# Exploring a nanobody's interface with a four-helix bundle

The starting design is a nanobody that lies across the helices of its target, an MCP four helix bundle domain-containing protein from Priestia megaterium. Every structure and outcome here is predicted, and none comes from measurement.

Target: MQPIRQLGQIRTNNRAIDANALEMILSKDENYQRKRLDEIQEKEAENNKLIAQYEKTFMLDNEKEKLDVYKENIRNLTQARSEAIQLAQDEKGDEAYNVFSKQIVTLRTTINNTLDDLQTINNEEAKSIHQKK

Starting design: EVQLQASGGGLVQAGGSLRLSCAASGSTRLIINKAWYRQSPGKERELVAKSRYFLKTYADSVKGRFTISNDAAKNTVDLQMNSLKPEDTAVYYCNAQVSDGLYFGVDAEDVWGQGTQVTVSS

In silico complex, binder last:
């Protein structure tokens, strides 16, 4: 059950990161922007710890493969977020919105599907252990 | 790989101005924080100015006199130094934090440019 809780928290944190990134892009208030960036970095640090904790559990081969897919898509998402934030700073708000509406939403969908697959694998593992007892 | 090249140092009279420039070579790794540090003889390197995206922070000793800026077209981070004082004499180093981890700011690596000497005469 610990892996299932970890994956759920990772999903929640990913949503918070996306929301804070969009708020940072849309705001003109520097203090508000600093708070949004602090929240992003806090949630990023928590997810990094959660992923490291998840990796220390025993994992099936298909589980390791799915985690690698997750990591690659998260890396791409992080890069797309940074580009969108930078575009907003450079007064290219239409381009920043385009990155959000096309790249970030698509990457988020893929990431969430991968987390769903990992959740399913862990639910089946938990059921198998319970049934053998 | 990100590489940094600092330039623009030199000798200037007190009250003068200098502009330091730090050119970054491109990489697929993302640069999230850019900074200028300085080190006087016998002292530790200290932060002068830092940029987190567009959010800027300055050491109290340089506020109002120095301005950090980014030029995405030139791929540089610059430090405009006005109203220079003899105590600003130091070797100035540019710094960037880059990430090849899953998230920015978590597995960030510091990349340093070569120092450039700034000497302010009285």
């Amino acid at each position: 059950m610990q892996p299932i809780r970890q994956l759920g928290q990772i999903r929640t944190n990913n949503r918070a990161i996306d929301a804070n990134a969009l708020e940072m892009i849309l705001s003109k208030d520097e203090n508000y922007q600093r708070k949004r960036l602090d929240e992003i970095q806090e949630k990023e640090a928590e997810n990094n710890k959660l992923i490291a904790q998840y990796e220390k559990t025993f994992m099936l081969d298909n589980e390791k493969e799915k985690l690698d897919v997750y990591k690659e898509n998260i890396r791409n998402l992080t890069q797309a977020r940074s580009e969108a934030i930078q575009l907003a700073q450079d007064e290219k708000g239409d381009e920043a919105y385009n990155v959000f509406s096309k790249q970030i939403v698509t990457l988020r969908t893929t990431i969430n599907n991968t987390l769903d697959d990992l959740q399913t694998i862990n639910n089946e593992e938990a059921k198998s252990i319970h049934q053998k007892k | 790989e990100v590489q940094l090249q600092a330039s623009g140092g030199g000798l200037v009279q007190a009250g003068g101005s200098l502009r330091l420039s730090c050119a970054a070579s491109g990489s697929t790794r993302l640069i999230i924080n850019k900074a200028w540090y300085r080190q006087s003889p016998g002292k530790e390197r200290e932060l002068v100015a830092k940029s987190r995206y567009f959010l800027k922070t300055y050491a109290d000793s340089v506020k109002g006199r120095f301005t950090i800026s980014n030029d995405a077209a030139k791929n540089t981070v610059d430090l405009q130094m006005n109203s220079l004082k003899p105590e600003d004499t130091a070797v100035y180093y540019c710094n960037a934090q880059v990430s090849d981890g899953l998230y920015f700011g978590v597995d960030a690596e510091d990349v340093w440019g070569q120092g450039t000497q700034v000497t302010v005469s009285s």

Numbering is sequential along each chain, without an antibody scheme. The binder's CDR2 loop (Arg52 to Lys56) sits near target Leu37 and Ile85, with Arg52 forming a salt bridge to target Asp38. Its CDR3 loop (Leu102 to Phe104) lies near target Glu44, Ile74 and Thr78.

Each mutant is made from and compared with the working design, the best so far, which changes only where stated. Replacements are always in the binder.

## Mutant 1

Problem: Phe54 packs against target Met24, Gln33 and Gln89; Asp100 has no steady contact. Are F54M and D100E predicted to help or hurt binding?

Solution: They hurt greatly, and no reliable pose emerges. Flexible methionine may fit less well than a flat ring, though D100E could contribute.

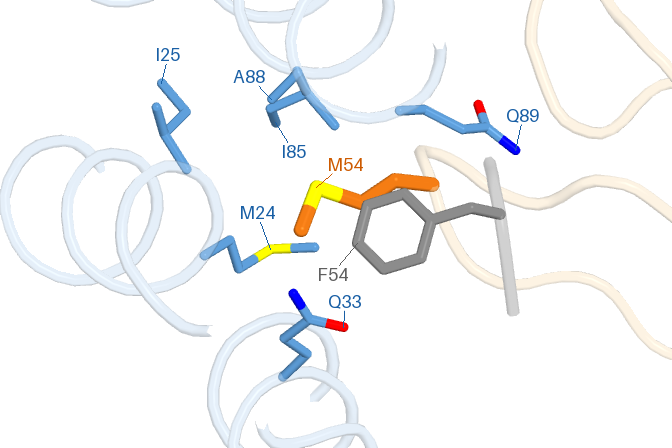
F54M near target Met24, Gln33 and Gln89, with the old side chain gray, the new one orange and target residues blue. Here and below, any dashes link polar atoms that lie close in one sampled model; the text goes by what most predictions agree on, which may be fewer bonds.

## Mutant 2

Problem: F54N removes the same ring, and L102S removes a leucine that rests on target Ile51, Lys71 and Arg75. Is the predicted binder stronger, weaker or unchanged?

Solution: Weaker, with an uncertain placement. Shedding two hydrophobic side chains at once may cost too much buried surface.

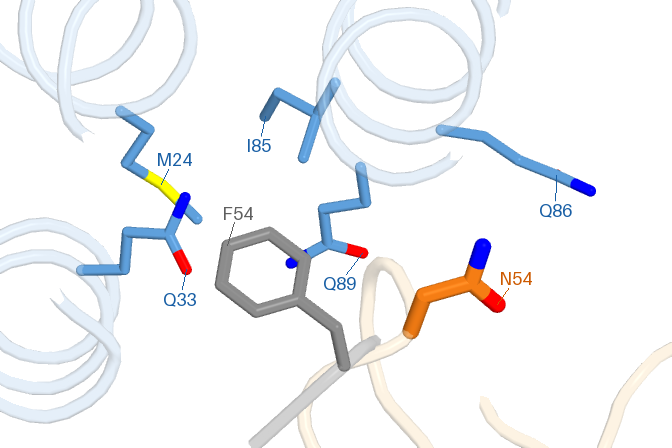
F54N near target Met24, Gln33 and Gln89.

## Mutant 3

Problem: Tyr53 lies against target Leu37, Ser82 and Ile85, beside binder Phe54. Is the computed effect of Y53S and F54V on affinity positive, negative or null?

Solution: Strongly negative, without a dependable pose. Two small side chains probably cannot cover what two rings do.

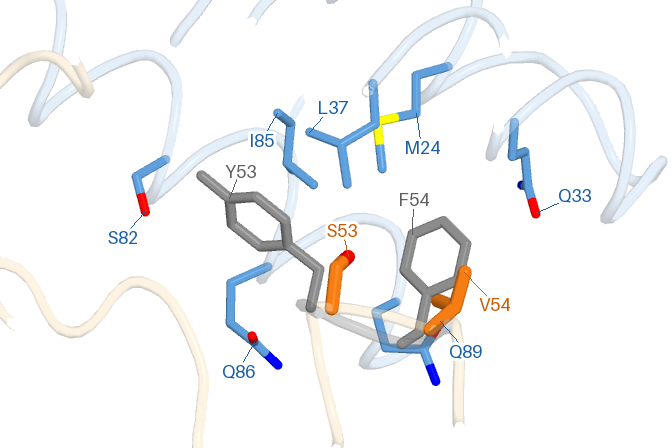
Y53S and F54V, overlaid on the earlier pose, near target Met24, Leu37 and Ile85.

## Mutant 4

Problem: F54V shrinks the ring by target Met24, while L102R replaces the leucine by target Lys71 and Arg75. Would you expect binding to strengthen, weaken or hold?

Solution: It weakens sharply, by this estimate, and the docking is doubtful. Arginine could repel those positive neighbors, though F54V may also matter.

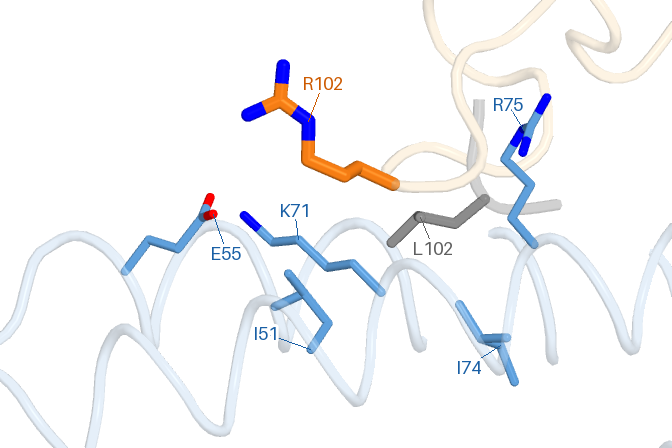
L102R near target Ile51, Lys71 and Arg75.

## Mutant 5

Problem: Leu30 grazes target Thr78 and Gln79, Leu55 packs against target Glu30, Gln33 and Arg34, and Phe104 meets target Thr78. Do L30N, L55Q and F104S help or hurt predicted binding?

Solution: They hurt badly, leaving no trustworthy pose. Three nonpolar side chains turn polar, plausibly eroding packing across all three loops.

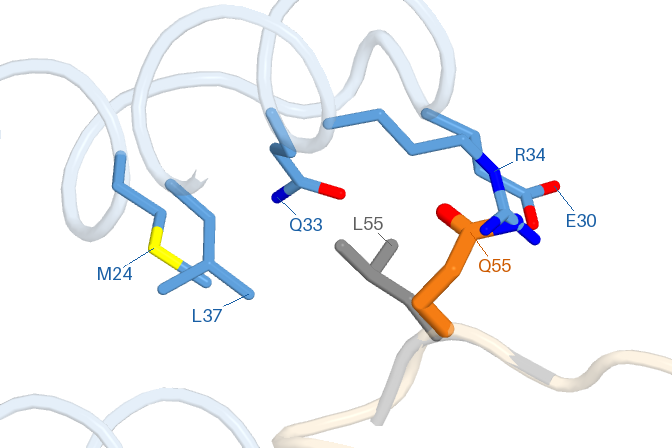
L55Q, overlaid on the earlier pose, near target Glu30, Gln33 and Arg34.

## Mutant 6

Problem: Leu102 rests by target Lys71 and Arg75, and Tyr103 hydrogen-bonds to target Asn14, Asn47 and Tyr70. Do L102D and Y103F give a stronger, weaker or unchanged binder in the model?

Solution: A much weaker one, with no settled pose. Aspartate's charge may not repay lost packing against the nonpolar stems of lysine and arginine, and phenylalanine lacks tyrosine's hydroxyl.

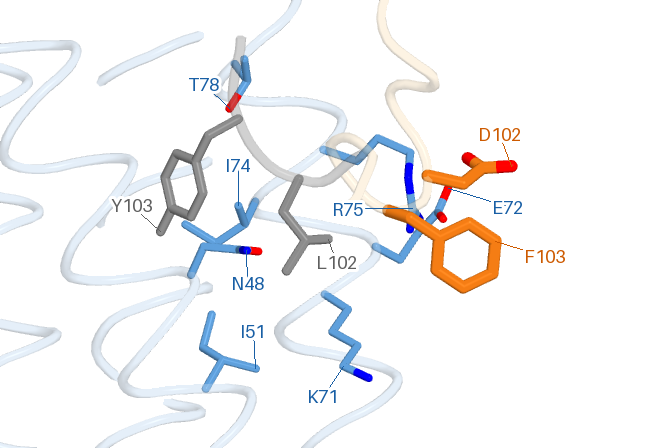
Y103F and L102D, overlaid on the earlier pose, near target Lys71, Ile74 and Arg75.

## Mutant 7

Problem: F54S removes the ring between target Met24 and Gln89; D107L changes a residue without steady contacts. Is the predicted effect on affinity positive, negative or null?

Solution: Markedly negative, and the placement is unreliable. Serine may be too short to reach useful partners, but its effect is not isolated.

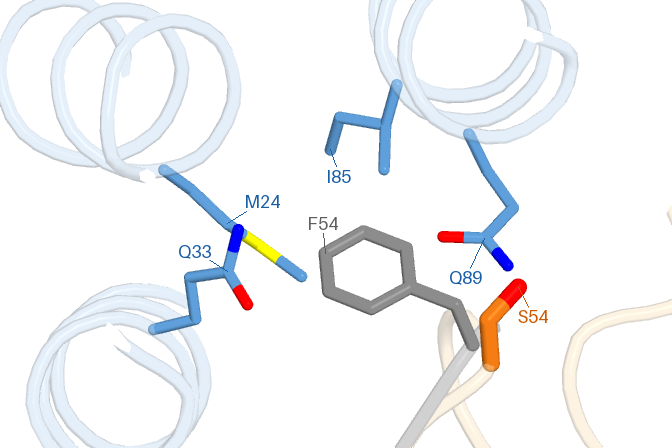
F54S, overlaid on the earlier pose, near target Met24, Gln33 and Gln89.

## Mutant 8

Problem: Arg29 has no steady contact, Phe54 meets target Met24, Gln33 and Gln89, and Phe104 meets target Thr78. Do you expect R29S, F54N and F104L to strengthen, weaken or preserve binding?

Solution: They strengthen it greatly, by this estimate, and this becomes the working design. Asn54 hydrogen-bonds to target Gln86, Gln89 and Asp90, Leu104 keeps the Thr78 contact, and Ser29 brushes target Gln79. Binder Tyr53, Asn70 and Ala72 also reach Gln86. The polar network may help, but F54N also appears in mutant 2, so its companions evidently matter.

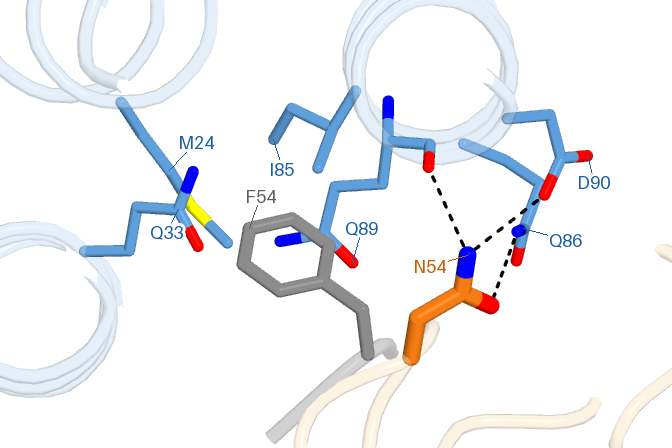
F54N near target Gln86, Gln89 and Asp90.

## Mutant 9

Problem: Tyr53 now hydrogen-bonds to target Ser82 and packs against Met24, Leu37, Ile85 and Gln86; Leu55 still meets target Glu30, Gln33 and Arg34. Should Y53P and L55Q help or hurt modelled binding?

Solution: They hurt severely, and no convincing pose remains. Proline removes the aromatic ring and may distort CDR2, while glutamine may pack less well than leucine.

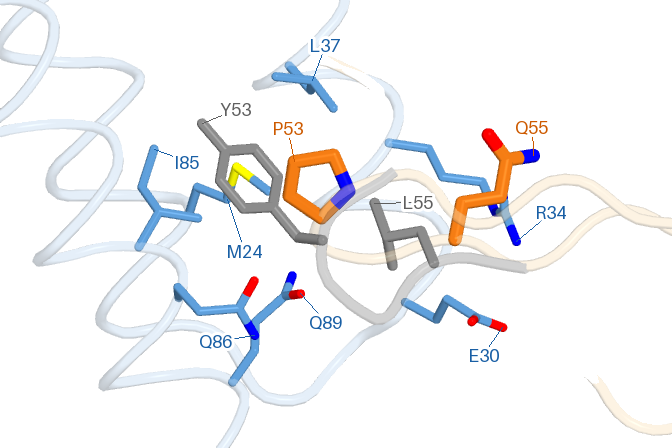
Y53P and L55Q, overlaid on the earlier pose, near target Arg34, Leu37 and Ile85.

## Mutant 10

Problem: Tyr53 bonds to target Ser82, Asn54 to target Gln86, Gln89 and Asp90, and Gly105's backbone to target Glu44. Sort Y53P, N54F and G105F by predicted binding: stronger, weaker or unchanged.

Solution: Far weaker, with an uncertain pose. Proline, shared with mutant 9, is a suspect, although any of the three could contribute.

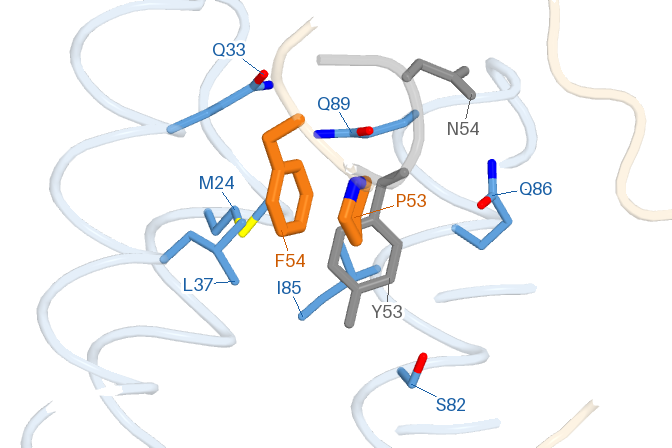
N54F and Y53P, overlaid on the earlier pose, near target Ser82, Gln86 and Gln89.

## Mutant 11

Problem: Y53P and N54F alter the same contacts around target Ser82 and Gln86, this time with Gly105 retained. Is the computed effect on affinity positive, negative or null?

Solution: Strongly negative, again without a reliable pose. The CDR2 pair suffices for the loss, and proline is common to these last three mutants.

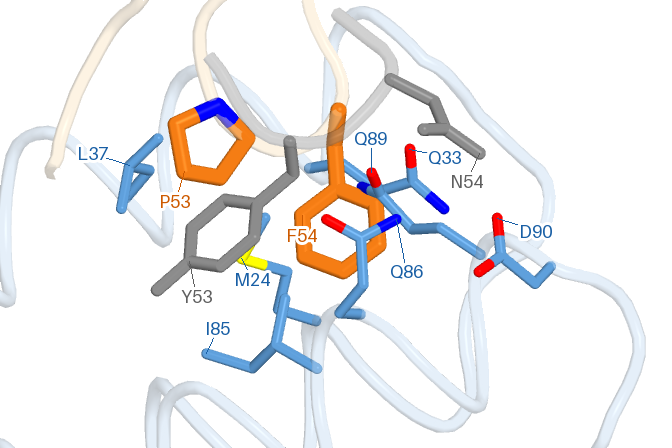
N54F and Y53P, overlaid on the earlier pose, near target Ile85, Gln86 and Asp90.

## Mutant 12

Problem: Ser29 grazes target Gln79, Lys56's backbone bonds to target Arg34, and Tyr103 now packs against target Glu44, Asn47, Asn48 and Ile74. Are S29Y, K56N and Y103H expected to strengthen, weaken or preserve binding?

Solution: They weaken it greatly, by this estimate, and the placement is doubtful. Histidine may underfill the tyrosine site, or Tyr29 may crowd the interface.

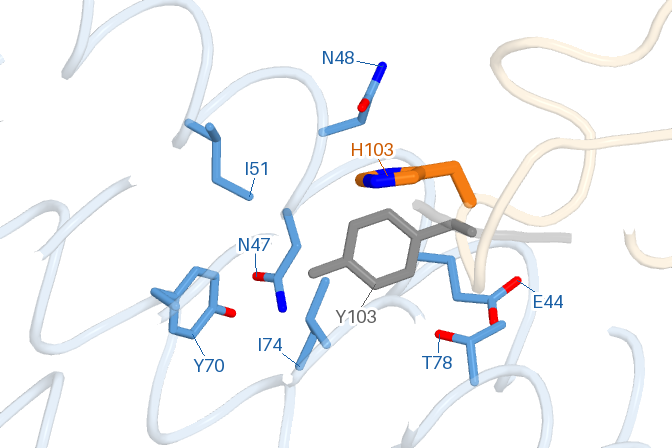
Y103H, overlaid on the earlier pose, near target Glu44, Asn47 and Ile74.

## Mutant 13

Problem: Gly105 offers only a backbone hydrogen bond to target Glu44, and Glu109 has no steady contact. Do G105F and E109S help or hurt predicted binding?

Solution: They help, giving a new working design. Phe105 keeps the bond and packs against target Leu37, Ile40 and Gln41, while Ser109 still lacks steady contacts. Leu104's backbone also gains a bond to Glu44, though binder Asn70 and Ala72 leave target Gln86. Covering a partly hydrophobic patch is the likeliest benefit, although G105F is not tested alone.

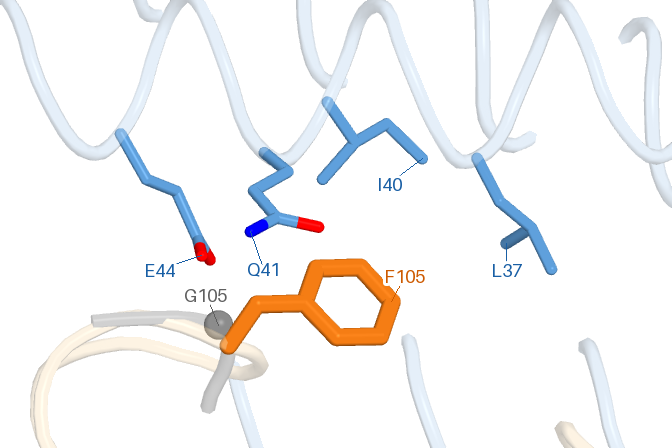
G105F near target Leu37, Ile40, Gln41 and Glu44.

## Mutant 14

Problem: Tyr53 bonds to target Ser82, Leu102 packs against target Lys71, Ile74 and Arg75, and Tyr103 meets target Glu44, Asn47 and Asn48. Do Y53W, L102W and Y103L make the predicted binder stronger, weaker or unchanged?

Solution: Much weaker. Trp53 still bonds to Ser82 and Trp102 adds target Ile51 and Tyr70, but Leu103 loses Asn47 and a hydrogen bond to Asn48's backbone. That loss or strain from the tryptophans may matter; the contacts alone do not explain so large a drop.

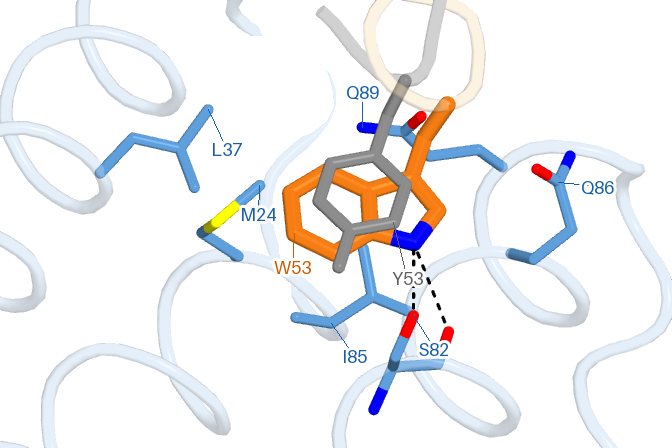
Y53W near target Leu37, Ser82, Ile85 and Gln86.

## Mutant 15

Problem: Binder Lys34 skims target Gln86, while Arg52 forms a salt bridge with target Asp38 and hydrogen-bonds to Gln41 and Leu37's backbone. Is the modelled effect of K34S and R52M on affinity positive, negative or null?

Solution: Heavily negative, with no dependable pose. Methionine's side chain cannot replace those polar interactions, making R52M the likelier cause.

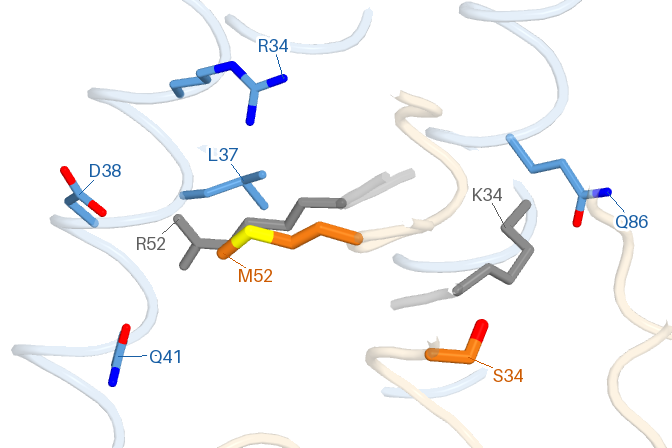
R52M and K34S near target Asp38, Gln41 and Gln86.

## Mutant 16

Problem: Binder Lys34 lightly touches target Gln86, and Asn54 bonds to target Gln86, Gln89 and Asp90. Would you expect K34R and N54F to strengthen, weaken or preserve binding?

Solution: They strengthen it, by this estimate, and become part of the working design. Phe54 packs against target Met24, Gln33, Ala88 and Gln89. Binder Arg34 only grazes Gln86, but the backbones of Thr28 and Ser29 now bond to it. These gains may offset asparagine's lost bonds, and they suggest that proline is the trouble in mutants 10 and 11.

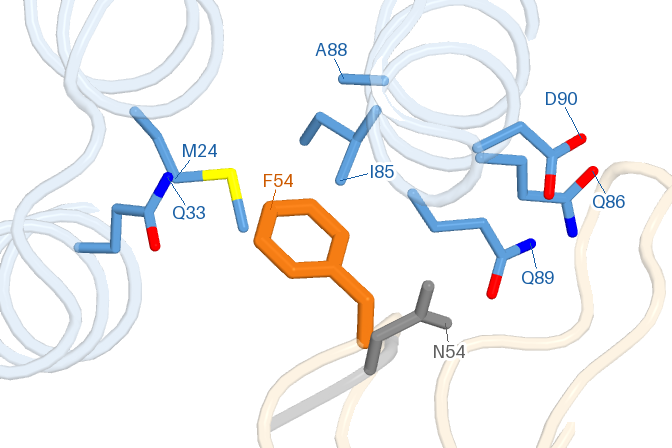
N54F near target Met24, Gln33, Ala88 and Gln89.

## Mutant 17

Problem: Tyr53 bonds to target Ser82 and packs against Ile85 and Gln86; Phe105 covers target Leu37, Ile40 and Gln41. Are Y53F and F105L predicted to help or hurt binding?

Solution: They hurt. Phe53 still packs but loses the Ser82 bond, and binder Thr28 and Ser29 lose bonds to target Gln86 and Gln79, respectively. Leu105 keeps the same partners. The missing hydroxyl is a plausible cause, though leucine may also cover its patch less fully.

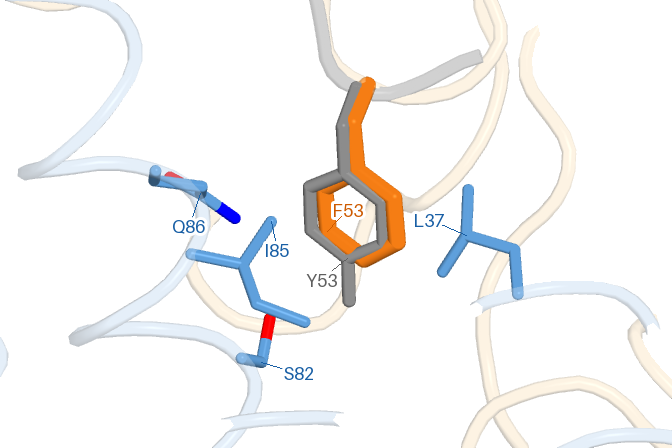
Y53F near target Leu37, Ser82, Ile85 and Gln86.

## What this target wants from a binder

The best design is mutant 16, which has a confidently modelled interface and is predicted to bind far better than the start. It carries R29S, K34R, F104L, G105F and E109S, with position 54 back at phenylalanine.

Final design: EVQLQASGGGLVQAGGSLRLSCAASGSTSLIINRAWYRQSPGKERELVAKSRYFLKTYADSVKGRFTISNDAAKNTVDLQMNSLKPEDTAVYYCNAQVSDGLYLFVDASDVWGQGTQVTVSS

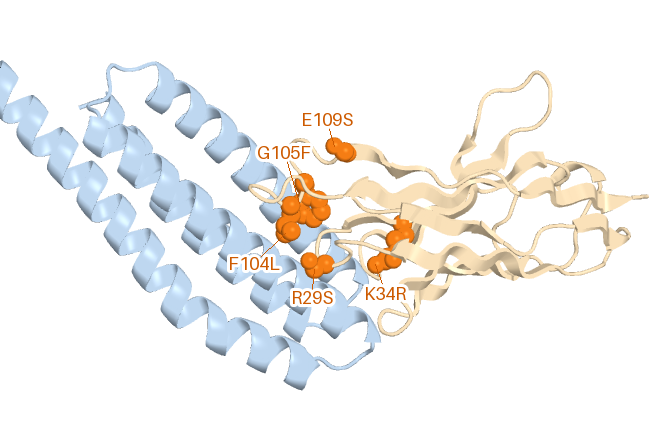
The final complex, with the target pale blue, the binder pale orange and side chains that differ from the start as orange spheres.

In CDR2, the predictions favor a positive Arg52 facing target Asp38, a ring with a hydroxyl at 53 for target Ser82 and Ile85, and nonpolar Leu55 near target Arg34. Position 54 can use phenylalanine for packing or asparagine for hydrogen bonds, depending on the other residues.

In CDR3, they favor Leu102 against target Lys71, Ile74 and Arg75, Tyr103 beside target Asn47 and Asn48, Leu104 on target Thr78, and Phe105 over target Leu37 and Ile40. In CDR1, a small polar Ser29 suits the surface around target Gln79 and Gln86.

The predictions disfavor proline at 53, small polar or charged residues at 102, and giving up Arg52 or Tyr103. Extra bulk is no guarantee of improvement either. Because every mutant combines replacements, these preferences for individual positions remain inferences.